Target, a DUF3168 domain-containing protein from Betaproteobacteria: MIQQDLFAALAGVAGGRVYPNVAPNNVQKPYVVYARVSSAPENTLADGAPIENTRLQVDCFDITYAAAVALAETVKAAMKSSAITHVLLLEQDQFEPEALLHRVILDFSIWN

Starting antibody Fv: VH: QVQLVQSGAELKKPGASVKLSCKASGYNFTDDVASWVKQATGQGLEWIGEIVFTNGLAYYNEKFKGRATLTADKSTSTAYMELRSLRSEDSAVYFCARLDYDEAKYIWGTGTTVTVSS VL: DIQMTQSPSSLSASVGDRVTITCKASDHIERFLAWYQQKPGQAPRLLISGATRLQTGVPSRFSGSGTGKDYTLTISSLQPEDFATYYCQQAFKPPYTFGGGTKVEIK

The predicted pose of the binder on its target:
């Protein structure tokens, strides 16, 4: 399961504070949230869709901008050292003013 | 209680370098952030840069880029700032500030005075 | 770089006065704005983070407001210990620039 592989790849990031879809209330910082944005089968000439292309969004949250960027670099390094076939499609700086957090969004394309 | 211990006063000649330290005592963080701020006598505060301990990522004020180098030693919880090619206008108090994740705020050191004179 | 324009640069006031200090950013900083107090010979002391969040141990006579580019620090009733220099700082993106400071002096 791609979700289990992602969790295993990111397990050491942000002190292990890595959550699917939503973080707990009052989560300790830094933390990471990941979500599957879409999943589409890719057909081959030989048969049906033996490979899926999944769009994965990984959000990196920290108190300062520099720290959020550093967390995003750690996530990218963790993905690179994993066995997951992927491409980084987008890196985008964002923020959460209500929580006073910086957020870096990483958008990956993954094949499994 | 967390305390920041900054290195002692420095007297330097123009063209020399100085390396200042900022150690967090009584407490060890594995994730930490250190900022450095300059204040010349009778002047305002000027942000120099910030370093993230986890991977050494540093951001600099362009005014100091090329002369300032920020480093961090996670094992001793110590941040360093080296300033090269010193000029008389570098005479100032240099503060370090460390991010306290429990309080979501910076804790400030008492500053290190650097005097540059011929 | 985001410039922080702080006004006034100095003011004279009496104990009990209401004091208002403003800080204008050259670009939107989305409430990533801190207010500091500094007395001679001391490190800056954080009063307010996130434009409005009063720090533990800071008297309730201090308050912050603002959004976008325009921010205000208010001292509702000035006390003798409040005579100091005040700085804003944006924490939105590097370089994390400071305002020029406001010296609050005894009238």
């Amino acid at each position: 399961m791609i979700q289990q592989d992602l969790f295993a790849a990111l397990a050491g990031v942000a002190g292990g504070r890595v959550y699917p879809n939503v973080a707990p209330n009052n989560v300790q910082k830094p933390y990471v949230v990941y979500a599957r944005v879409s999943s589409a089968p890719e057909n081959t000439l030989a048969d049906g869709a033996p490979i899926e292309n999944t769009r994965l969004q990984v959000d990196c949250f920290d108190i300062t901008y520099a720290a959020a960027v550093a967390l995003a670099e750690t996530v990218k390094a963790a993905m690179k050292s994993s066995a997951i076939t992927h491409v980084l499609l987008l890196e985008q700086d964002q923020f959460e003013p209500e929580a006073l957090l910086h957020r870096v969004i990483l958008d990956f394309s993954i094949w499994n | 209680q967390v305390q920041l211990v900054q290195s002692g006063a420095e007297l330097k000649k123009p063209g020399a370098s100085v390396k200042l330290s900022c150690k967090a005592s009584g407490y060890n963080f594995t994730d930490d952030v250190a900022s450095w701020v300059k204040q010349a006598t009778g002047q305002g505060l000027e942000w120099i840069g910030e370093i993230v301990f986890t991977n050494g990522l540093a951001y600099y004020n362009e005014k100091f880029k090329g002369r300032a180098t920020l480093t961090a030693d996670k094992s001793t919880s110590t941040a360093y700032m080296e300033l090269r090619s010193l000029r008389s206008e570098d005479s100032a108090v240099y503060f370090c500030a460390r991010l306290d994740y429990d309080e979501a705020k910076y804790i400030w050191g008492t500053g290190t005075t650097v005097t540059v004179s011929s | 770089d985001i410039q922080m324009t702080q006004s006034p640069s100095s003011l004279s006031a009496s104990v009990g006065d209401r004091v208002t200090i403003t800080c204008k950013a050259s670009d939107h900083i989305e409430r990533f704005l801190a207010w500091y107090q500094q007395k001679p010979g001391q490190a800056p002391r954080l009063l307010i983070s996130g434009a409005t969040r009063l720090q533990t141990g800071v008297p309730s006579r201090f308050s912050g407001s603002g959004t976008g580019k325009d921010y205000t620090l208010t001292i509702s009733s000035l006390q003798p210990e409040d005579f100091a220099t005040y700085y804003c700082q944006q924490a939105f993106k590097p370089p994390y620039t400071f305002g020029g400071g406001t010296k609050v002096e005894i009238k």

Antibody residues are marked HC (heavy chain) or LC (light chain), and unmarked residues belong to the target. Numbering is sequential along each chain. All structures and binding effects here are inferred by computation, not observed.

The site has two main patches. The heavy chain covers the loop at I63 and T64, the helix that follows, and nearby K29, P30 and D62. The light chain lies mostly against F95 through H102, two strand segments joined by a short helical turn.

## LC Y96L

LC Y96, in CDR-L3, hydrogen-bonds to the backbone of Y65 and A66. Replacing it with leucine is predicted to boost binding, and the mutant becomes the current lead. Leucine makes no steady target contact, so the contacts do not explain the gain. The smaller side chain may relieve crowding.

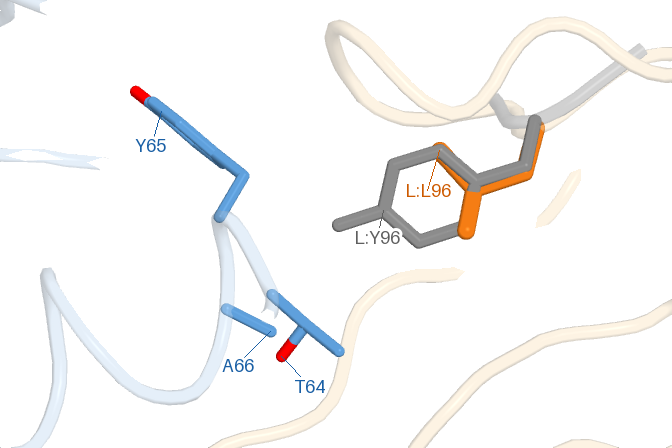
LC Y96L beside T64, Y65 and A66, with the old side chain gray, the new one orange and target residues blue. Here and below, any dashes link polar atoms that lie close in one sampled model; a bond that most other predictions lack is treated as absent in the text.

## LC F32N

LC F32, in CDR-L1, rests against F95, P97, L100, L101 and H102. The asparagine mutant ranks about level with the current lead and is not kept. Asparagine retains the F95 contact and hydrogen-bonds to H102, while HC E50 gains a hydrogen bond to T64. These polar contacts may offset the lost hydrophobic packing.

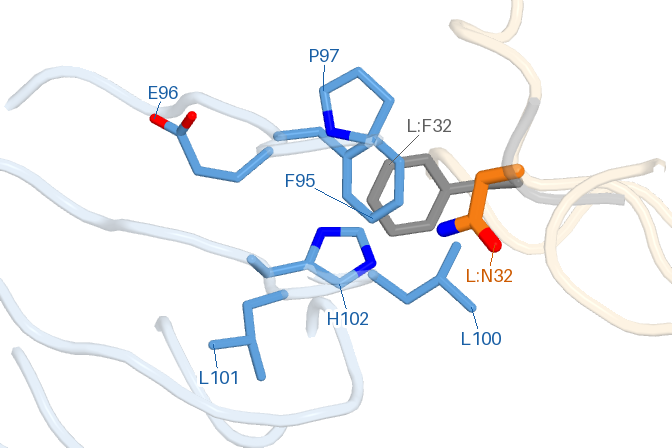
LC F32N with F95, E96, P97 and L100 through H102.

## HC V33S and HC L57M

HC V33, in CDR-H1, grazes T64 and A67, and HC L57, in CDR-H2, sits on V69 and A70. The pair is disfavored by the calculation and dropped. Serine has no steady contact, and methionine exchanges V69 for E73. HC N55 stops packing against A70, although HC E50 engages T64. Looser coverage of the helix could be responsible, through either substitution.

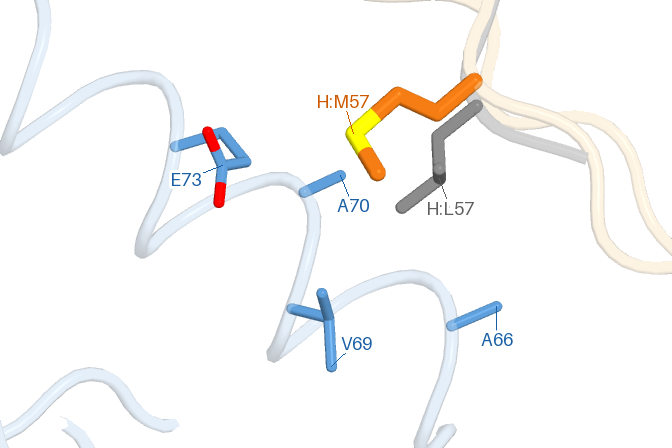
HC L57M near A66, V69, A70 and E73.

## HC Y101R and LC P94K

HC Y101, in CDR-H3, lies against K29, P30, D62 and I63 and hydrogen-bonds to D62. LC P94, in CDR-L3, contacts Y65. The mutant ranks far lower and is discarded. Its placement on the target is too uncertain to read contacts from. Losing proline could loosen CDR-L3, but the two effects cannot be separated.

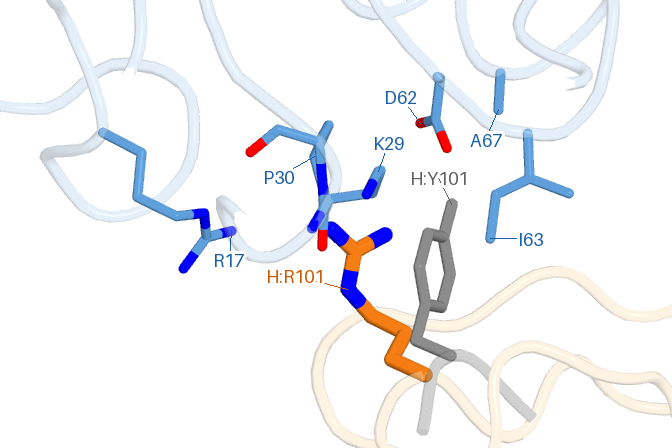
HC Y101R laid onto the earlier design's pose, with R17, K29, P30, D62, I63 and A67.

## HC Y101D, LC S49V and LC F92M

Alongside HC Y101, this mutant changes framework residue LC S49, which brushes L100, and CDR-L3 residue LC F92, which leans on F95. It is predicted to bind much more weakly and is set aside. Aspartate only skims K29 and I63, valine has no steady contact, and methionine stays on F95. LC R53 also loses its hydrogen bond to the E98 backbone. A short acid near the acidic D62 is a plausible culprit, though it is not tested alone.

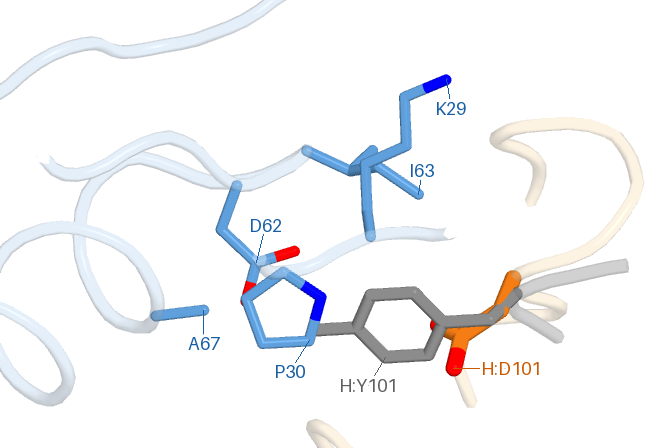
HC Y101D with K29, P30, D62, I63 and A67.

## LC E30R

LC E30, in CDR-L1, touches F95. Reversing its charge leaves predicted binding about unchanged, and the current lead stays. Arginine also touches F95, and HC Y106 settles onto T64. Charge appears to matter little here, perhaps because either side chain can offer the ring its aliphatic stem.

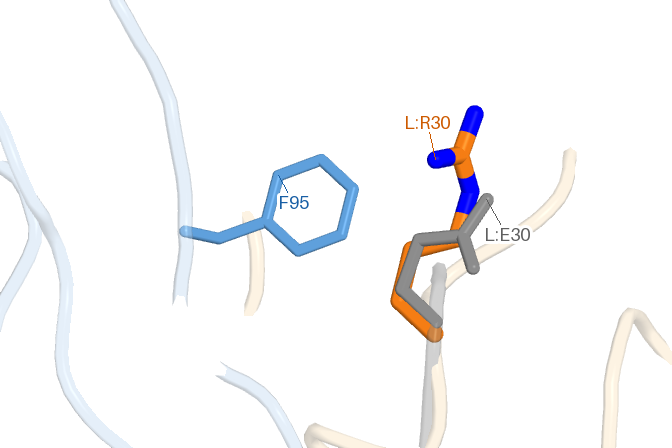
LC E30R next to F95.

## HC D102G, HC Y106I and LC F32Y

In CDR-H3, HC D102 and HC Y106 lightly touch Q28 and T64, respectively, while LC F32 covers the patch around F95. The calculation strongly disfavors the combination, which is dropped. No reliable binding arrangement emerges. A more flexible CDR-H3, a lost aromatic ring or a poorly accommodated hydroxyl could each contribute.

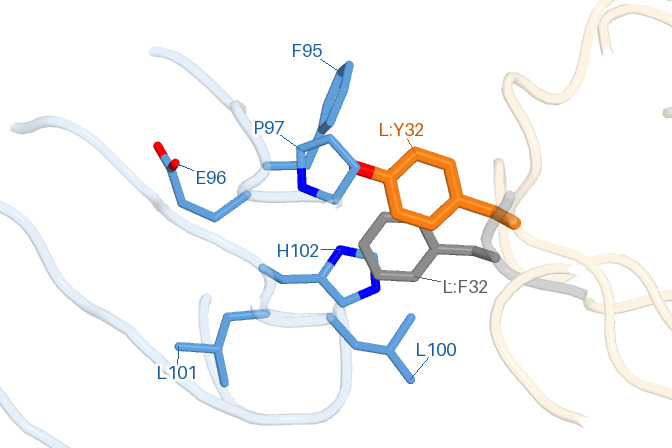
LC F32Y laid onto the earlier design's pose, with F95, E96, P97 and L100 through H102.

## HC D102T and LC P94I

HC D102 has only its marginal contact with Q28, and LC P94 sits against Y65. This pair is predicted to diminish binding sharply and is not kept. Threonine makes no steady contact, while isoleucine still reaches Y65. HC Y106 gains packing on T64, but HC Y59 loses Y65 and LC R53 loses its bond to E98. Such scattered changes suggest that one or both original residues help to shape their loops.

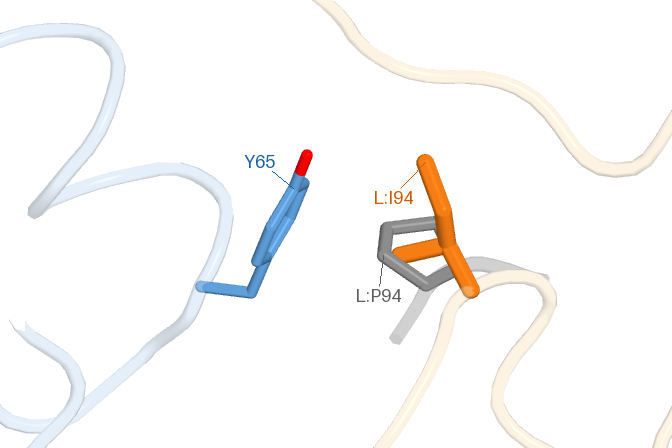
LC P94I beside Y65.

## HC V33H and LC F32V

HC V33 sits at the edge of T64 and A67, and LC F32 spans the patch from F95 to H102. The mutant ranks far below the current lead and is discarded. The model cannot place it with confidence. Histidine may crowd the start of the helix, or valine may supply neither phenylalanine's broad surface nor asparagine's hydrogen bond.

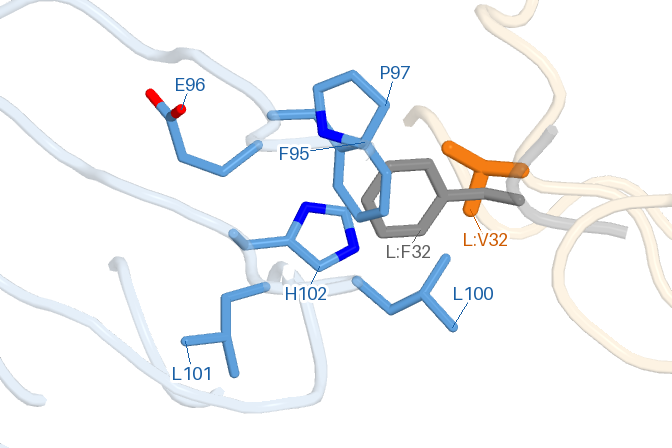
LC F32V with F95, E96, P97 and L100 through H102.

## HC Y101R, LC A91E and LC F92L

HC Y101 hydrogen-bonds to D62 and packs around it. In CDR-L3, the backbone of LC A91 bonds to H102, and LC F92 contacts F95. The mutant is predicted to bind more tightly, and all three substitutions enter the current lead.

Arginine forms a salt bridge with D62 while lying against P30 and I63. Glutamate preserves the backbone bond, leucine stays on F95, and HC L99 and HC Y106 gain packing on T64. Charge pairing is a likely contributor, although no substitution is isolated. The same arginine appeared with LC P94K, so that earlier loss probably reflects the lysine or the combination.

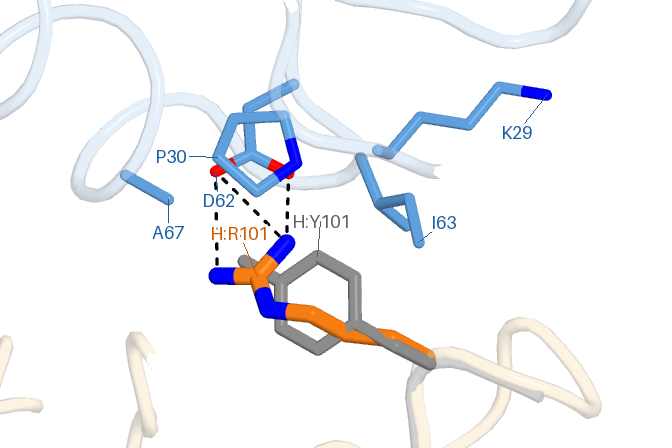
HC Y101R among K29, P30, D62, I63 and A67.

## HC L57F, LC E30Y and LC T52S

HC L57 rests on V69 and A70, LC E30 now just brushes P97, and LC T52, in CDR-L2, has no steady contact. The calculation disfavors this mutant, so it is dropped. Phenylalanine loses leucine's contacts and serine adds none, whereas tyrosine reaches F95 and P97 and HC E50 meets A66. As with methionine, replacing HC L57 forfeits V69, suggesting that leucine fits the helix better.

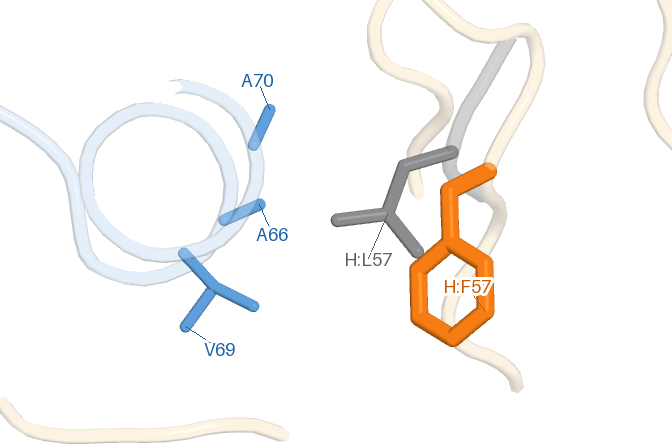
HC L57F near A66, V69 and A70.

## HC N55D

HC N55, in CDR-H2, lies against A70. The aspartate mutant ranks lower and is not kept. It still touches A70, so packing does not account for the drop. The new negative charge may be unwelcome near E73, and aspartate cannot donate a side-chain hydrogen bond as asparagine can.

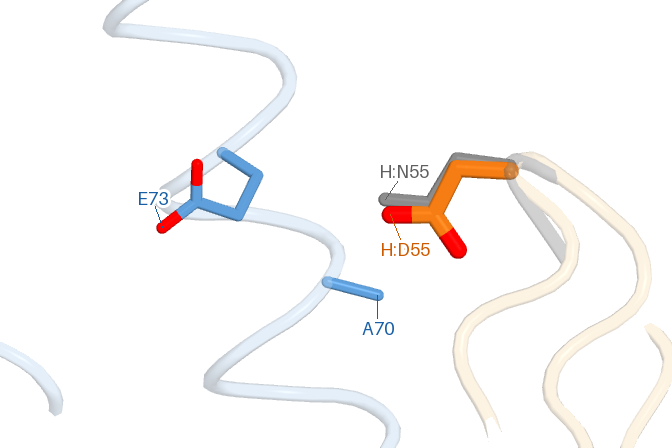
HC N55D with A70 and E73.

## HC A104S

HC A104, in CDR-H3, makes glancing contact with I63. The calculation is essentially indifferent to serine, and the current lead stands. The contact remains slight, so the added hydroxyl seems to have little to gain or disturb.

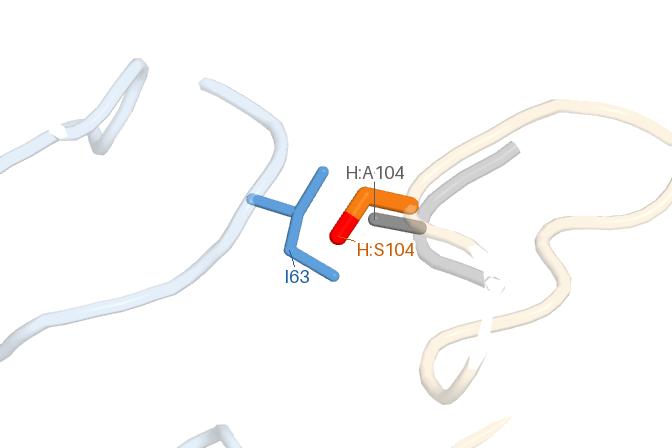
HC A104S beside I63.

## HC A104S and LC E30Y

HC A104 skims I63, and LC E30 skims P97. Together, the substitutions rank about the same as the current lead, and neither is adopted. Serine remains at the edge of I63, and tyrosine contacts F95. Tyrosine thus appears tolerated, which points to HC L57F or LC T52S as the source of the earlier loss.

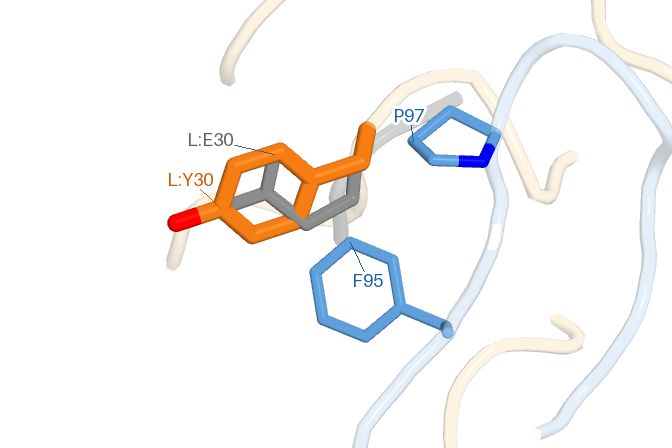
LC E30Y with F95 and P97.

## HC T54I and HC Y106W

HC T54, in CDR-H2, hardly reaches A70, while HC Y106 sits on T64. This pair is favored by the calculation and becomes the current lead. Isoleucine packs against T74, farther along the helix, and tryptophan stays on T64. HC E50 gains a hydrogen bond to T64 and contacts with T64 and A66. The larger nonpolar side chains probably improve coverage, though their shares are unknown.

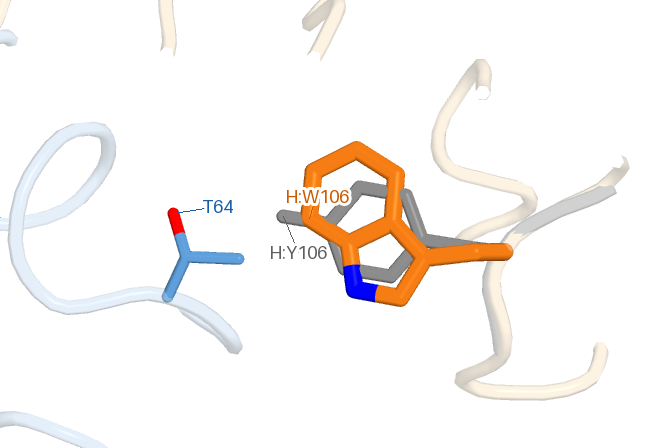
HC Y106W against T64.

## What the predictions favor

The best design carries HC T54I, HC Y101R, HC Y106W, LC A91E, LC F92L and LC Y96L, and is predicted to bind much more tightly than the starting antibody.

Final sequence: VH: QVQLVQSGAELKKPGASVKLSCKASGYNFTDDVASWVKQATGQGLEWIGEIVFINGLAYYNEKFKGRATLTADKSTSTAYMELRSLRSEDSAVYFCARLDRDEAKWIWGTGTTVTVSS VL: DIQMTQSPSSLSASVGDRVTITCKASDHIERFLAWYQQKPGQAPRLLISGATRLQTGVPSRFSGSGTGKDYTLTISSLQPEDFATYYCQQELKPPLTFGGGTKVEIK

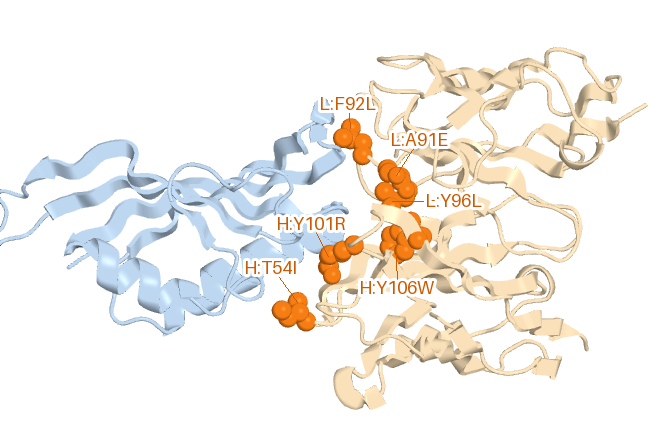
The final complex, with the target pale blue, the binder pale orange and side chains that differ from the start as orange spheres.

Along the helix from Y65 to T74, the predictions favor nonpolar coverage from HC V52, HC I54, HC L57 and HC Y59, with neutral HC N55 bonding to the A70 backbone. Around I63 and T64, they favor the bulk of HC L99 and HC W106, with HC E50 as a hydrogen-bond partner. Complementary charges complete this patch: HC R101 pairs with D62, and HC D31 with R17.

On the other patch, LC F32 and LC L92 cover F95, LC R53 bonds to the E98 backbone, and the LC E91 backbone bonds to H102. LC position 32 also accepts asparagine, and LC position 96 ranks higher with leucine than tyrosine. LC position 30 and HC position 104 tolerate the alternatives tried.

The calculations argue against aspartate at HC position 55 and, less directly, at HC position 101. Replacing HC V33, HC L57, HC D102 or LC P94 always accompanies weaker predicted binding, as does tyrosine or valine at LC position 32. These are best avoided, although each is tested only alongside other substitutions.